User: What surface does this minibinder cover on its target, a bacterial HTH hxlR-type domain-containing protein?

Target: MGNEQVCVPECGVARFLMLLDGPWATLIVRELLHGPHRFNELVEALPGISAHTLTHRLKRFEAHGLVTRTAYAEIPPRVVYELTPVGLQLRDVLEAMNAWADAVPAPAYEAAMSETGPVQRLAANYARAARLDR

Starting binder: QPPLTESRKERIRRYIRSDMAFLFALLQMAAGGGFSPRTVALIRRNFNELAAHDEWLDQQPAVPDDPDDAAARRRRRRRRRRRR

Modelled complex:
């Protein structure tokens, strides 16, 4: 039983990371886990997000079946975004990620997030570049 | 646009840091092999973007929460659940 089970990273982990990439994707999901939102309610909930970025993310989520956009027949029309049943399953996924991250031994986490660590040095460089993205 | 409250700022930063910790743990596991270079690059990119956003958010001014508003929001949520 030489039982190295190789999980091909491009299957599950890569797909997850492509769907929930960047600083906004999981935050948008976390807001929608609280219920349906209009576009401007999401902009208000997510400091610093541009309308262009939010539009692009919501279109991606819709294309991948995580979010639906519903226009109710009102005057003016009420348009809301909400998670699909598949999208709602991300509640348990994100909670498991948080729980696992809390269980990581503090020295390993503290070393990574230390002010002298390679991660914090790279973050400072990206903070300067991120100002240019708006 | 409503002002950024202290509790909203801290909640968002907590989510970002939790996601960063998860991605960092994946990078440590990747050092042992089993991830393609493309997947490692995705993990690094996501981590770095989150780190940049966390630093930007840290620099944003925030106003104190209104204790009465927080309590009122909790009471409204409880009443909505009861009516179900």
């Amino acid at each position: 039983m030489g039982n190295e089970q190789v999980c091909v990273p491009e299957c599950g982990v890569a797909r997850f990371l492509m769907l929930l990439d960047g600083p906004w994707a999981t935050l948008i999901v976390r807001e929608l886990l609280h219920g349906p939102h209009r576009f401007n309610e999401l902009v208000e909930a997510l400091p610093g997000i541009s309308a262009h970025t939010l539009t692009h993310r919501l279109k991606r989520f819709e294309a991948h079946g995580l979010v639906t956009r519903t226009a109710y027949a009102e005057i003016p029309p009420r348009v809301v975004y909400e998670l699909t049943p598949v999208g709602l399953q991300l509640r348990d996924v994100l909670e498991a990620m948080n729980a696992w991250a809390d269980a990581v031994p503090a020295p390993a986490y503290e070393a990574a997030m230390s002010e002298t660590g390679p991660v914090q040095r790279l973050a400072a460089n990206y903070a300067r570049a991120a100002r240019l993205d708006r | 646009q409503p002002p950024l409250t202290e509790s909203r700022k801290e909640r968002i930063r907590r989510y970002i840091r939790s996601d960063m910790a998860f991605l960092f743990a994946l990078l440590q596991m990747a050092a042992g092999g089993g991830f393609s270079p493309r997947t490692v690059a995705l993990i690094r990119r996501n981590f770095n973007e989150l780190a940049a956003h966390d630093e930007w958010l840290d620099q944003q001014p925030a106003v104190p929460d209104d204790p009465d508003d927080a309590a009122a929001r909790r009471r409204r949520r409880r009443r909505r659940r009861r009516r179900r």

Reply: It covers a largely helical, nonpolar surface, including target P23, W24, L27, M97 and W100, along with charged D21 and R30 and a loop around P47. All structures and binding changes here are computed from modelled interfaces rather than measured.

User: What does E55A do in the binder's second helix?

Reply: Predicted affinity is essentially unchanged. The glutamate only grazes target A124 and alanine makes no lasting contact, suggesting little depends on this side chain. The parent stays.

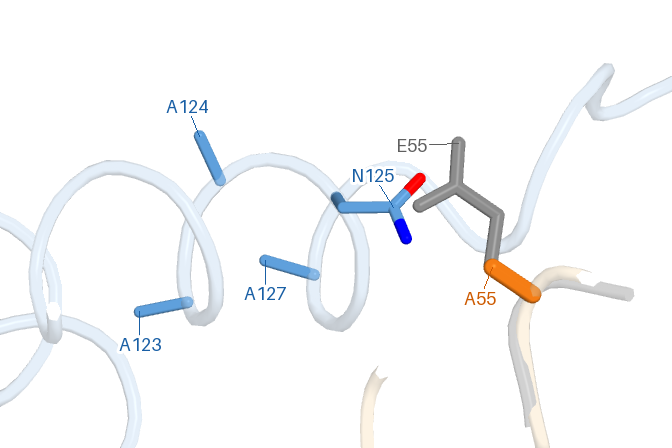
E55A near target A124, with the old side chain gray, the new one orange and target residues blue. Dashes in these pictures mark polar contacts in a single prediction; only those that persist from model to model count as bonds in the text.

User: And R8F with R17K, in the first helix?

Reply: This candidate ranks worse and is dropped. Binder R8 hydrogen-bonds to the backbone of target E44, which phenylalanine cannot do; the ring lies against target L46 and P47 as the binder shifts. Position 17 loses only a faint touch on target Y109.

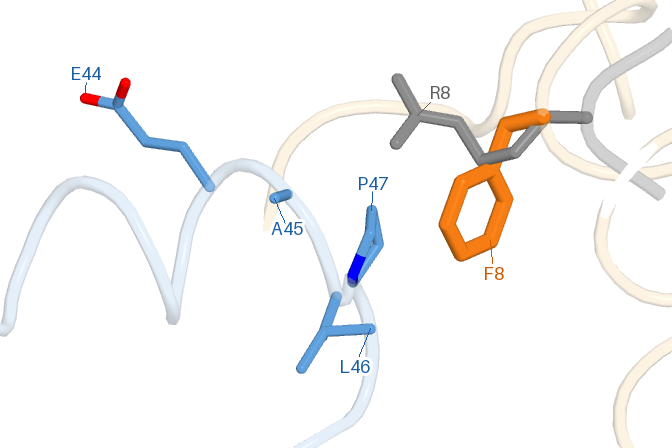
R8F beside target E44, A45, L46 and P47.

User: What about N46I alone?

Reply: It is predicted to weaken binding. Binder N46 rests against target D21 and hydrogen-bonds to the G22 backbone, while isoleucine merely brushes that loop. The exposed backbone probably favors a small polar partner, so asparagine stays.

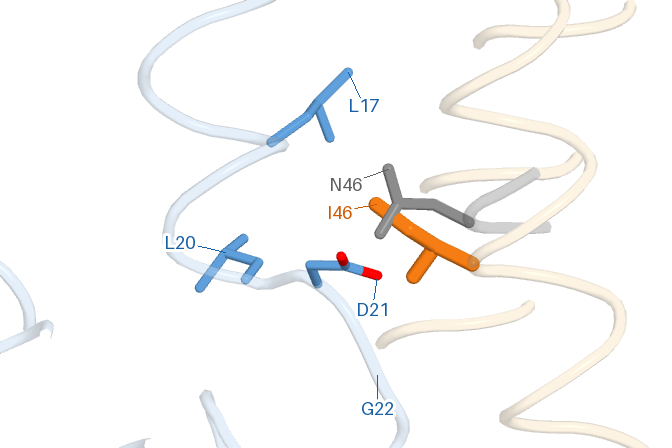
N46I beside target L17, L20, D21 and G22.

User: Suppose I12L, D19S, R45Q and E49S come together?

Reply: The candidate is a far poorer predicted binder, with no reliable placement on the target. In the parent, binder I12 contacts target L27 and P47, while binder D19 and R45 form salt bridges with target R30 and D21. Removing both charge pairs may explain the drop, though no substitution is isolated.

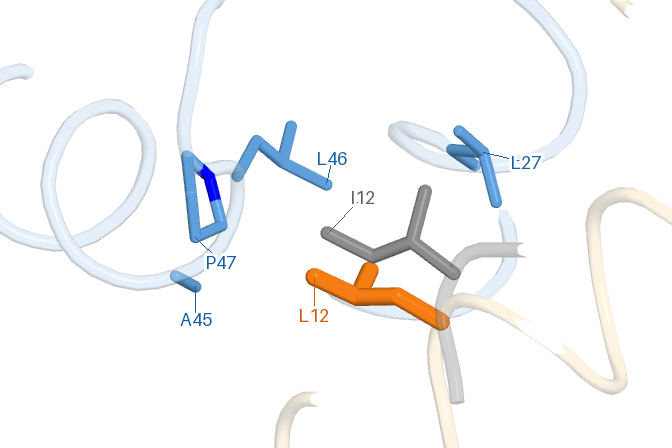
I12L with target L27, A45, L46 and P47.

User: How do R8M and N46L fare?

Reply: Predicted affinity decreases sharply. Methionine meets target P47 and leucine meets target L17 and D21 in a shifted pose. Neither side chain can hydrogen-bond to target backbone as the originals do, a plausible cost. The starting design remains the parent.

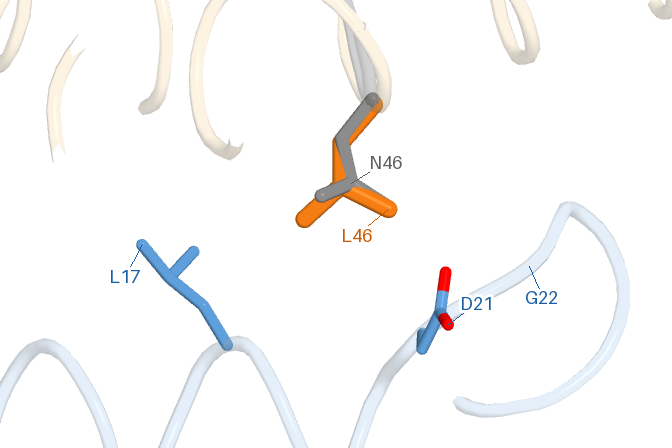
N46L near target L17, D21 and G22, with the old binder laid onto the new pose.

User: What about F22V with R80S?

Reply: The pair is predicted to strengthen binding and becomes the parent. Valine keeps the phenylalanine's contacts with target M97 and W100, while binder position 80, in the third helix, stays off the interface. The binder shifts and its R8 loses the backbone hydrogen bond. A smaller side chain may seat better, but the contacts don't explain the gain.

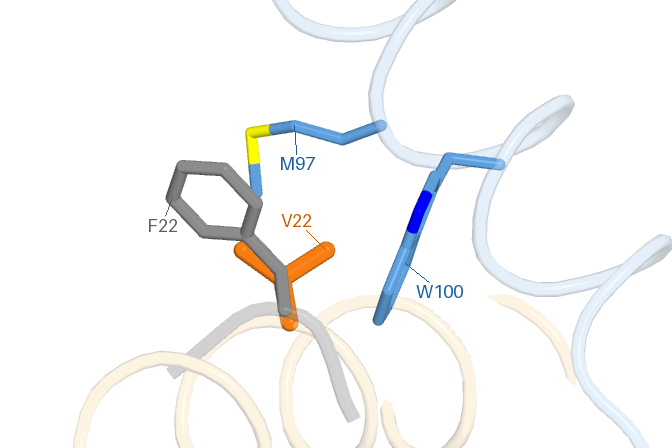
F22V beside target M97 and W100.

User: And A21M, N46H, F47I and W56L together?

Reply: They rank far worse, and the binder's position becomes uncertain. The parent's A21 sits near target W100 and Y109, where methionine might crowd. Its N46 bond to target G22, F47 contact with target L122 and W56 contact with target P47 and G48 are also at stake, so the cause is unresolved.

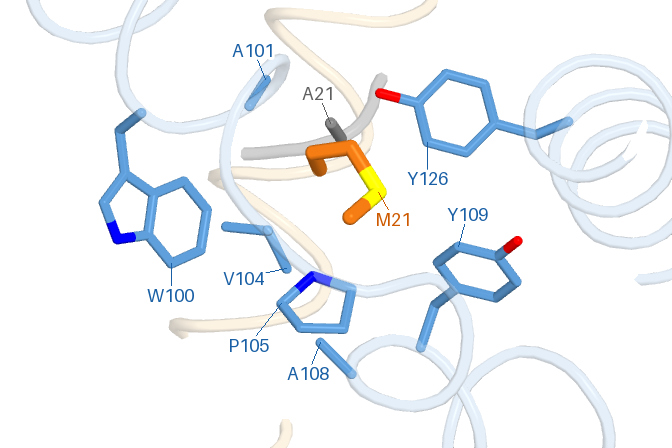
A21M among target W100, A101 and Y109.

User: What does L50Y do in the second helix?

Reply: It gives a better predicted binder and is carried forward. Leucine touches only target P23. Tyrosine covers target G22 and P23 and hydrogen-bonds to the G22 backbone and T26, so a ring with a polar tip seems to suit this mixed patch. Binder I16 also gains contact with target P23 and L27.

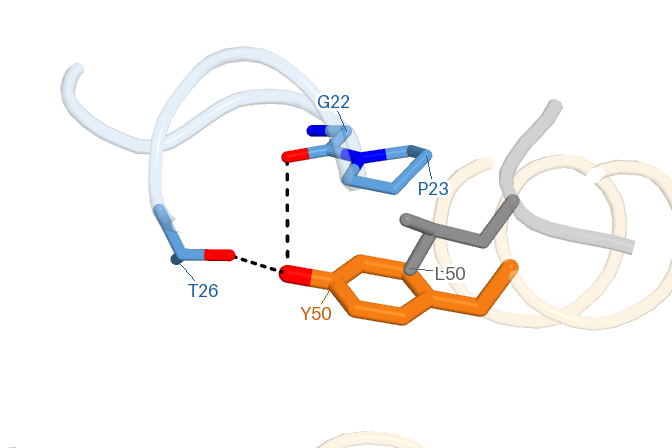
L50Y beside target G22, P23 and T26.

User: How about R38E and R44L?

Reply: They are predicted to be harmless, but the parent stays. Binder position 38 has no persistent partner with either charge, and position 44 trades target L122 for A123, one nonpolar neighbor for another.

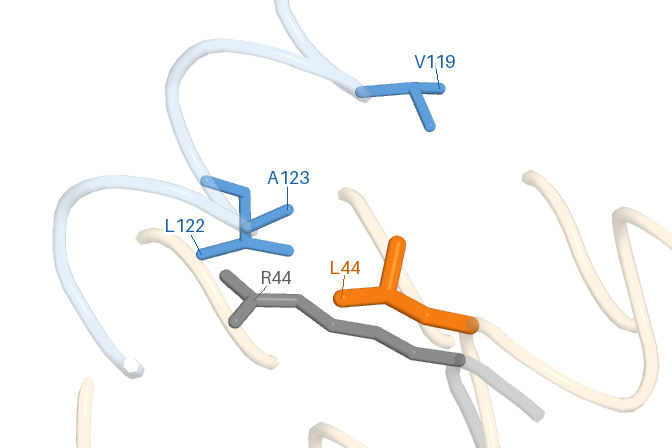
R44L near target V119, L122 and A123.

User: And F47L with H53E?

Reply: Predicted affinity falls steeply. Binder position 47 moves from target M113 to V119, and the shift pulls binder I16 off target P23 and L27. Glutamate still meets target P23 and W24, but a charge may suit those rings less than histidine does. Either substitution could be responsible.

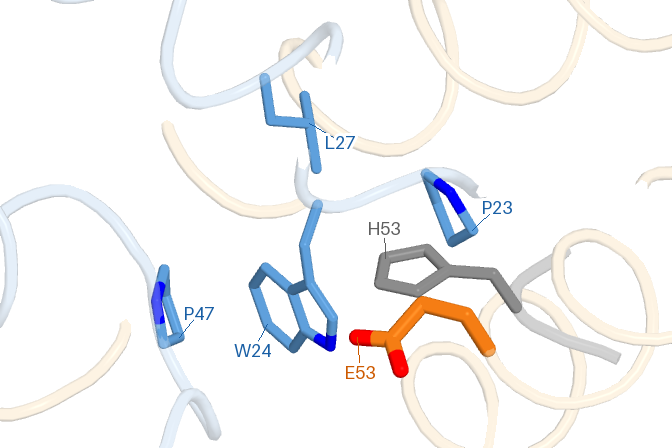
H53E near target P23 and W24.

User: What happens with T39Y and F47W?

Reply: The candidate ranks about level with the parent, which is retained. Tyrosine exchanges threonine's hydrogen bond to target E10 for contact with target A14. Tryptophan keeps target M113 and adds V119, suggesting room for a larger ring.

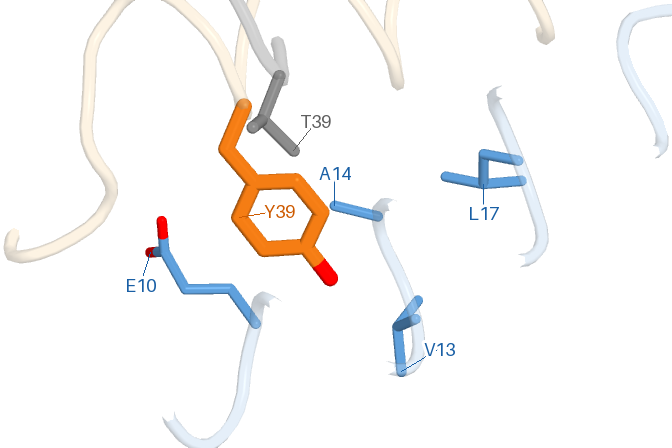
T39Y near target E10 and A14.

User: And N48L alone?

Reply: Predicted binding hardly moves, so it is not kept. Asparagine skims target V119 and L122, whereas leucine settles against target L122 and Y126. Extra nonpolar contact here brings no evident gain.

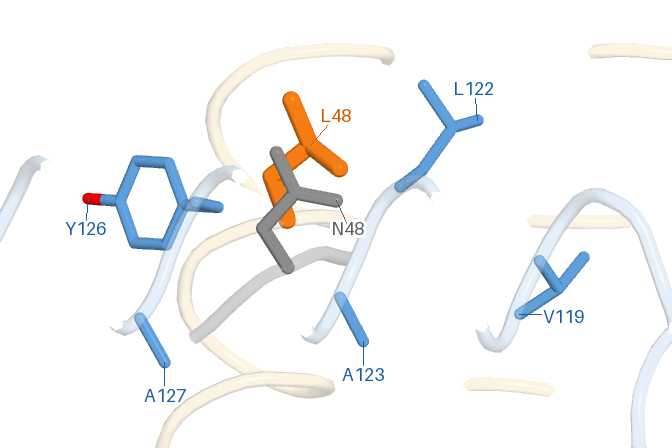
N48L near target V119, L122 and Y126.

User: What about P2E, S18L, Y50L and H53L?

Reply: Together they are predicted to be very harmful. Glutamate puts a like charge beside target E44, where proline rested. The leucines give up hydrogen bonds from binder position 18 to target N98 and from position 50 to target G22 and T26, while position 53 keeps target W24 but loses P23. These losses may add up.

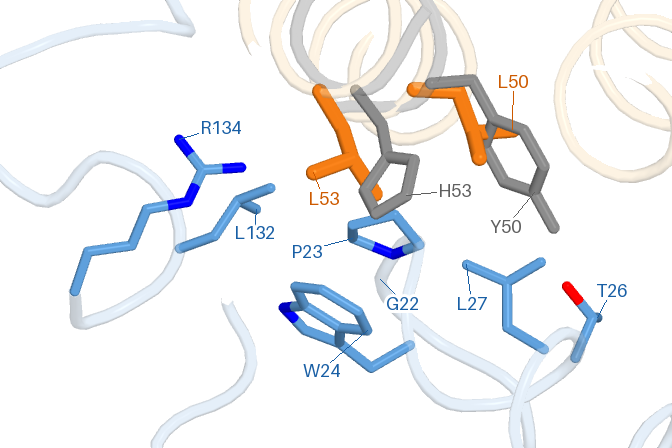
H53L and Y50L near target G22, P23, W24 and T26.

User: How do Y15I, S18N, R44L and R79S fare?

Reply: Predicted affinity increases, and all four enter the parent. Isoleucine keeps the tyrosine's contacts with target L27 and R30. Asparagine leaves serine's partner, target N98, to hydrogen-bond with target D102, which also gains a salt bridge from binder R14 in the shifted pose. Leucine meets target A123, and position 79 remains uninvolved. Engaging target D102 may help, even as binder Y50 loses its bond to target T26, but no substitution can be singled out.

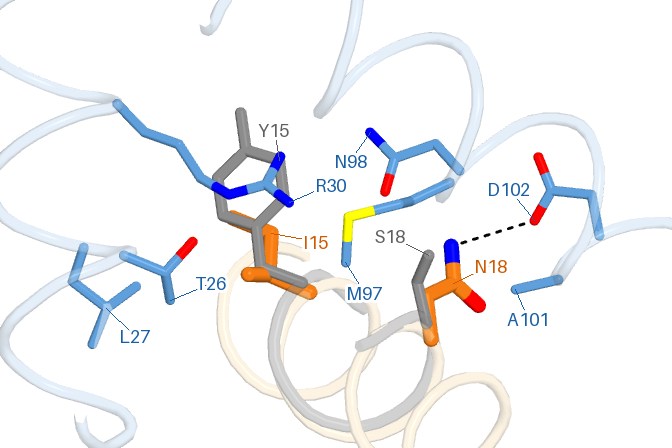
S18N and Y15I near target L27, R30, N98 and D102.

User: And R8T, R14Y, N18S and Y50L?

Reply: This is a much poorer predicted binder. Threonine loses arginine's current hydrogen bond, to the backbone of target A45. Tyrosine replaces the salt bridge to target D102 with a hydrogen bond, serine returns to target N98, and leucine touches only target P23. A looser hold on both target loops and D102 may be the reason.

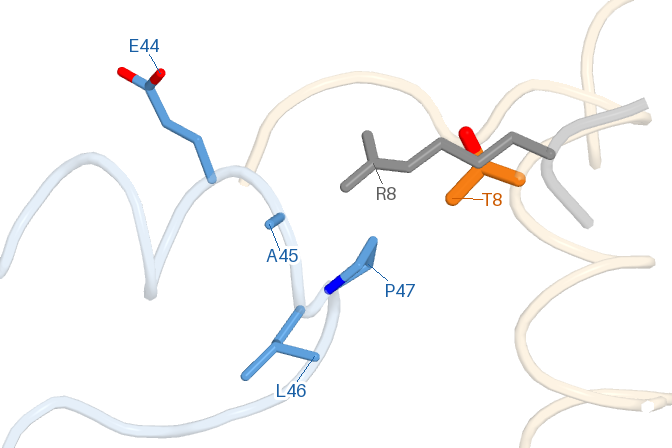
R8T beside target E44, A45, L46 and P47.

User: What about I12T with N46Y?

Reply: The pair is predicted to weaken binding greatly and is dropped. Threonine keeps target L27 but loses P47. Tyrosine hydrogen-bonds to the backbone of target L17 instead of G22, and binder L42 loses target A14. Both reduced nonpolar cover and a bulky ring may contribute.

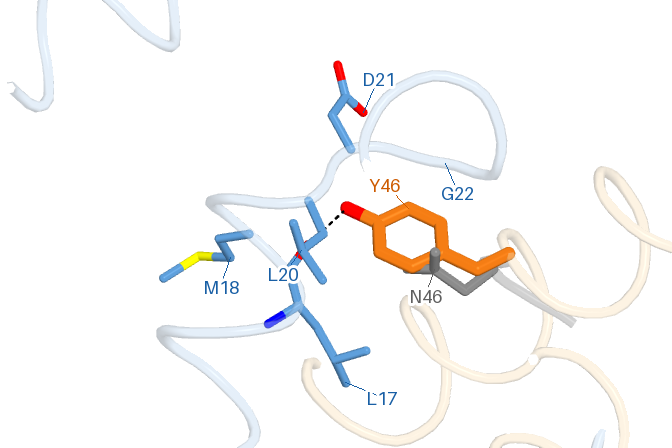
N46Y near target L17, D21 and G22.

User: Which design is best overall?

Reply: The one carrying Y15I, S18N, F22V, R44L, L50Y, R79S and R80S, a far better predicted binder than the start, with a confidently modelled interface.

Final binder: QPPLTESRKERIRRIIRNDMAVLFALLQMAAGGGFSPRTVALILRNFNEYAAHDEWLDQQPAVPDDPDDAAARRRRRRSSRRRR

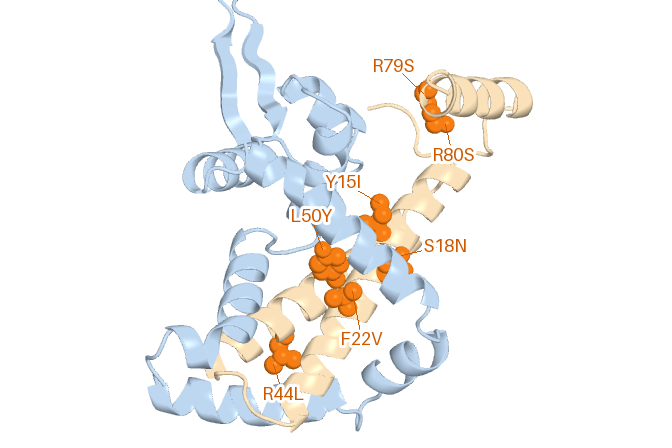
The final complex, with the target pale blue, the binder pale orange and changed side chains as orange spheres.

User: So what does this target want from a binder?

Reply: The predictions favor nonpolar cover with well-placed polar partners. Single substitutions give the clearest evidence: asparagine at binder position 46 for the target G22 backbone, and tyrosine at 50 over target G22, P23 and T26.

Less directly, they favor aliphatic binder I12, I15 and V22 against target P47, L27 and W100 respectively, an aromatic at 47 near target M113, and binder H53 beside target P23 and W24. Binder D19 and R45 pair with target R30 and D21, binder R14 and N18 engage target D102, and binder R8 reaches target loop backbone.

They argue against nonpolar or bulky replacements at binder position 46 and, more tentatively, against removing salt bridges, returning position 50 to leucine or placing an acid beside target E44.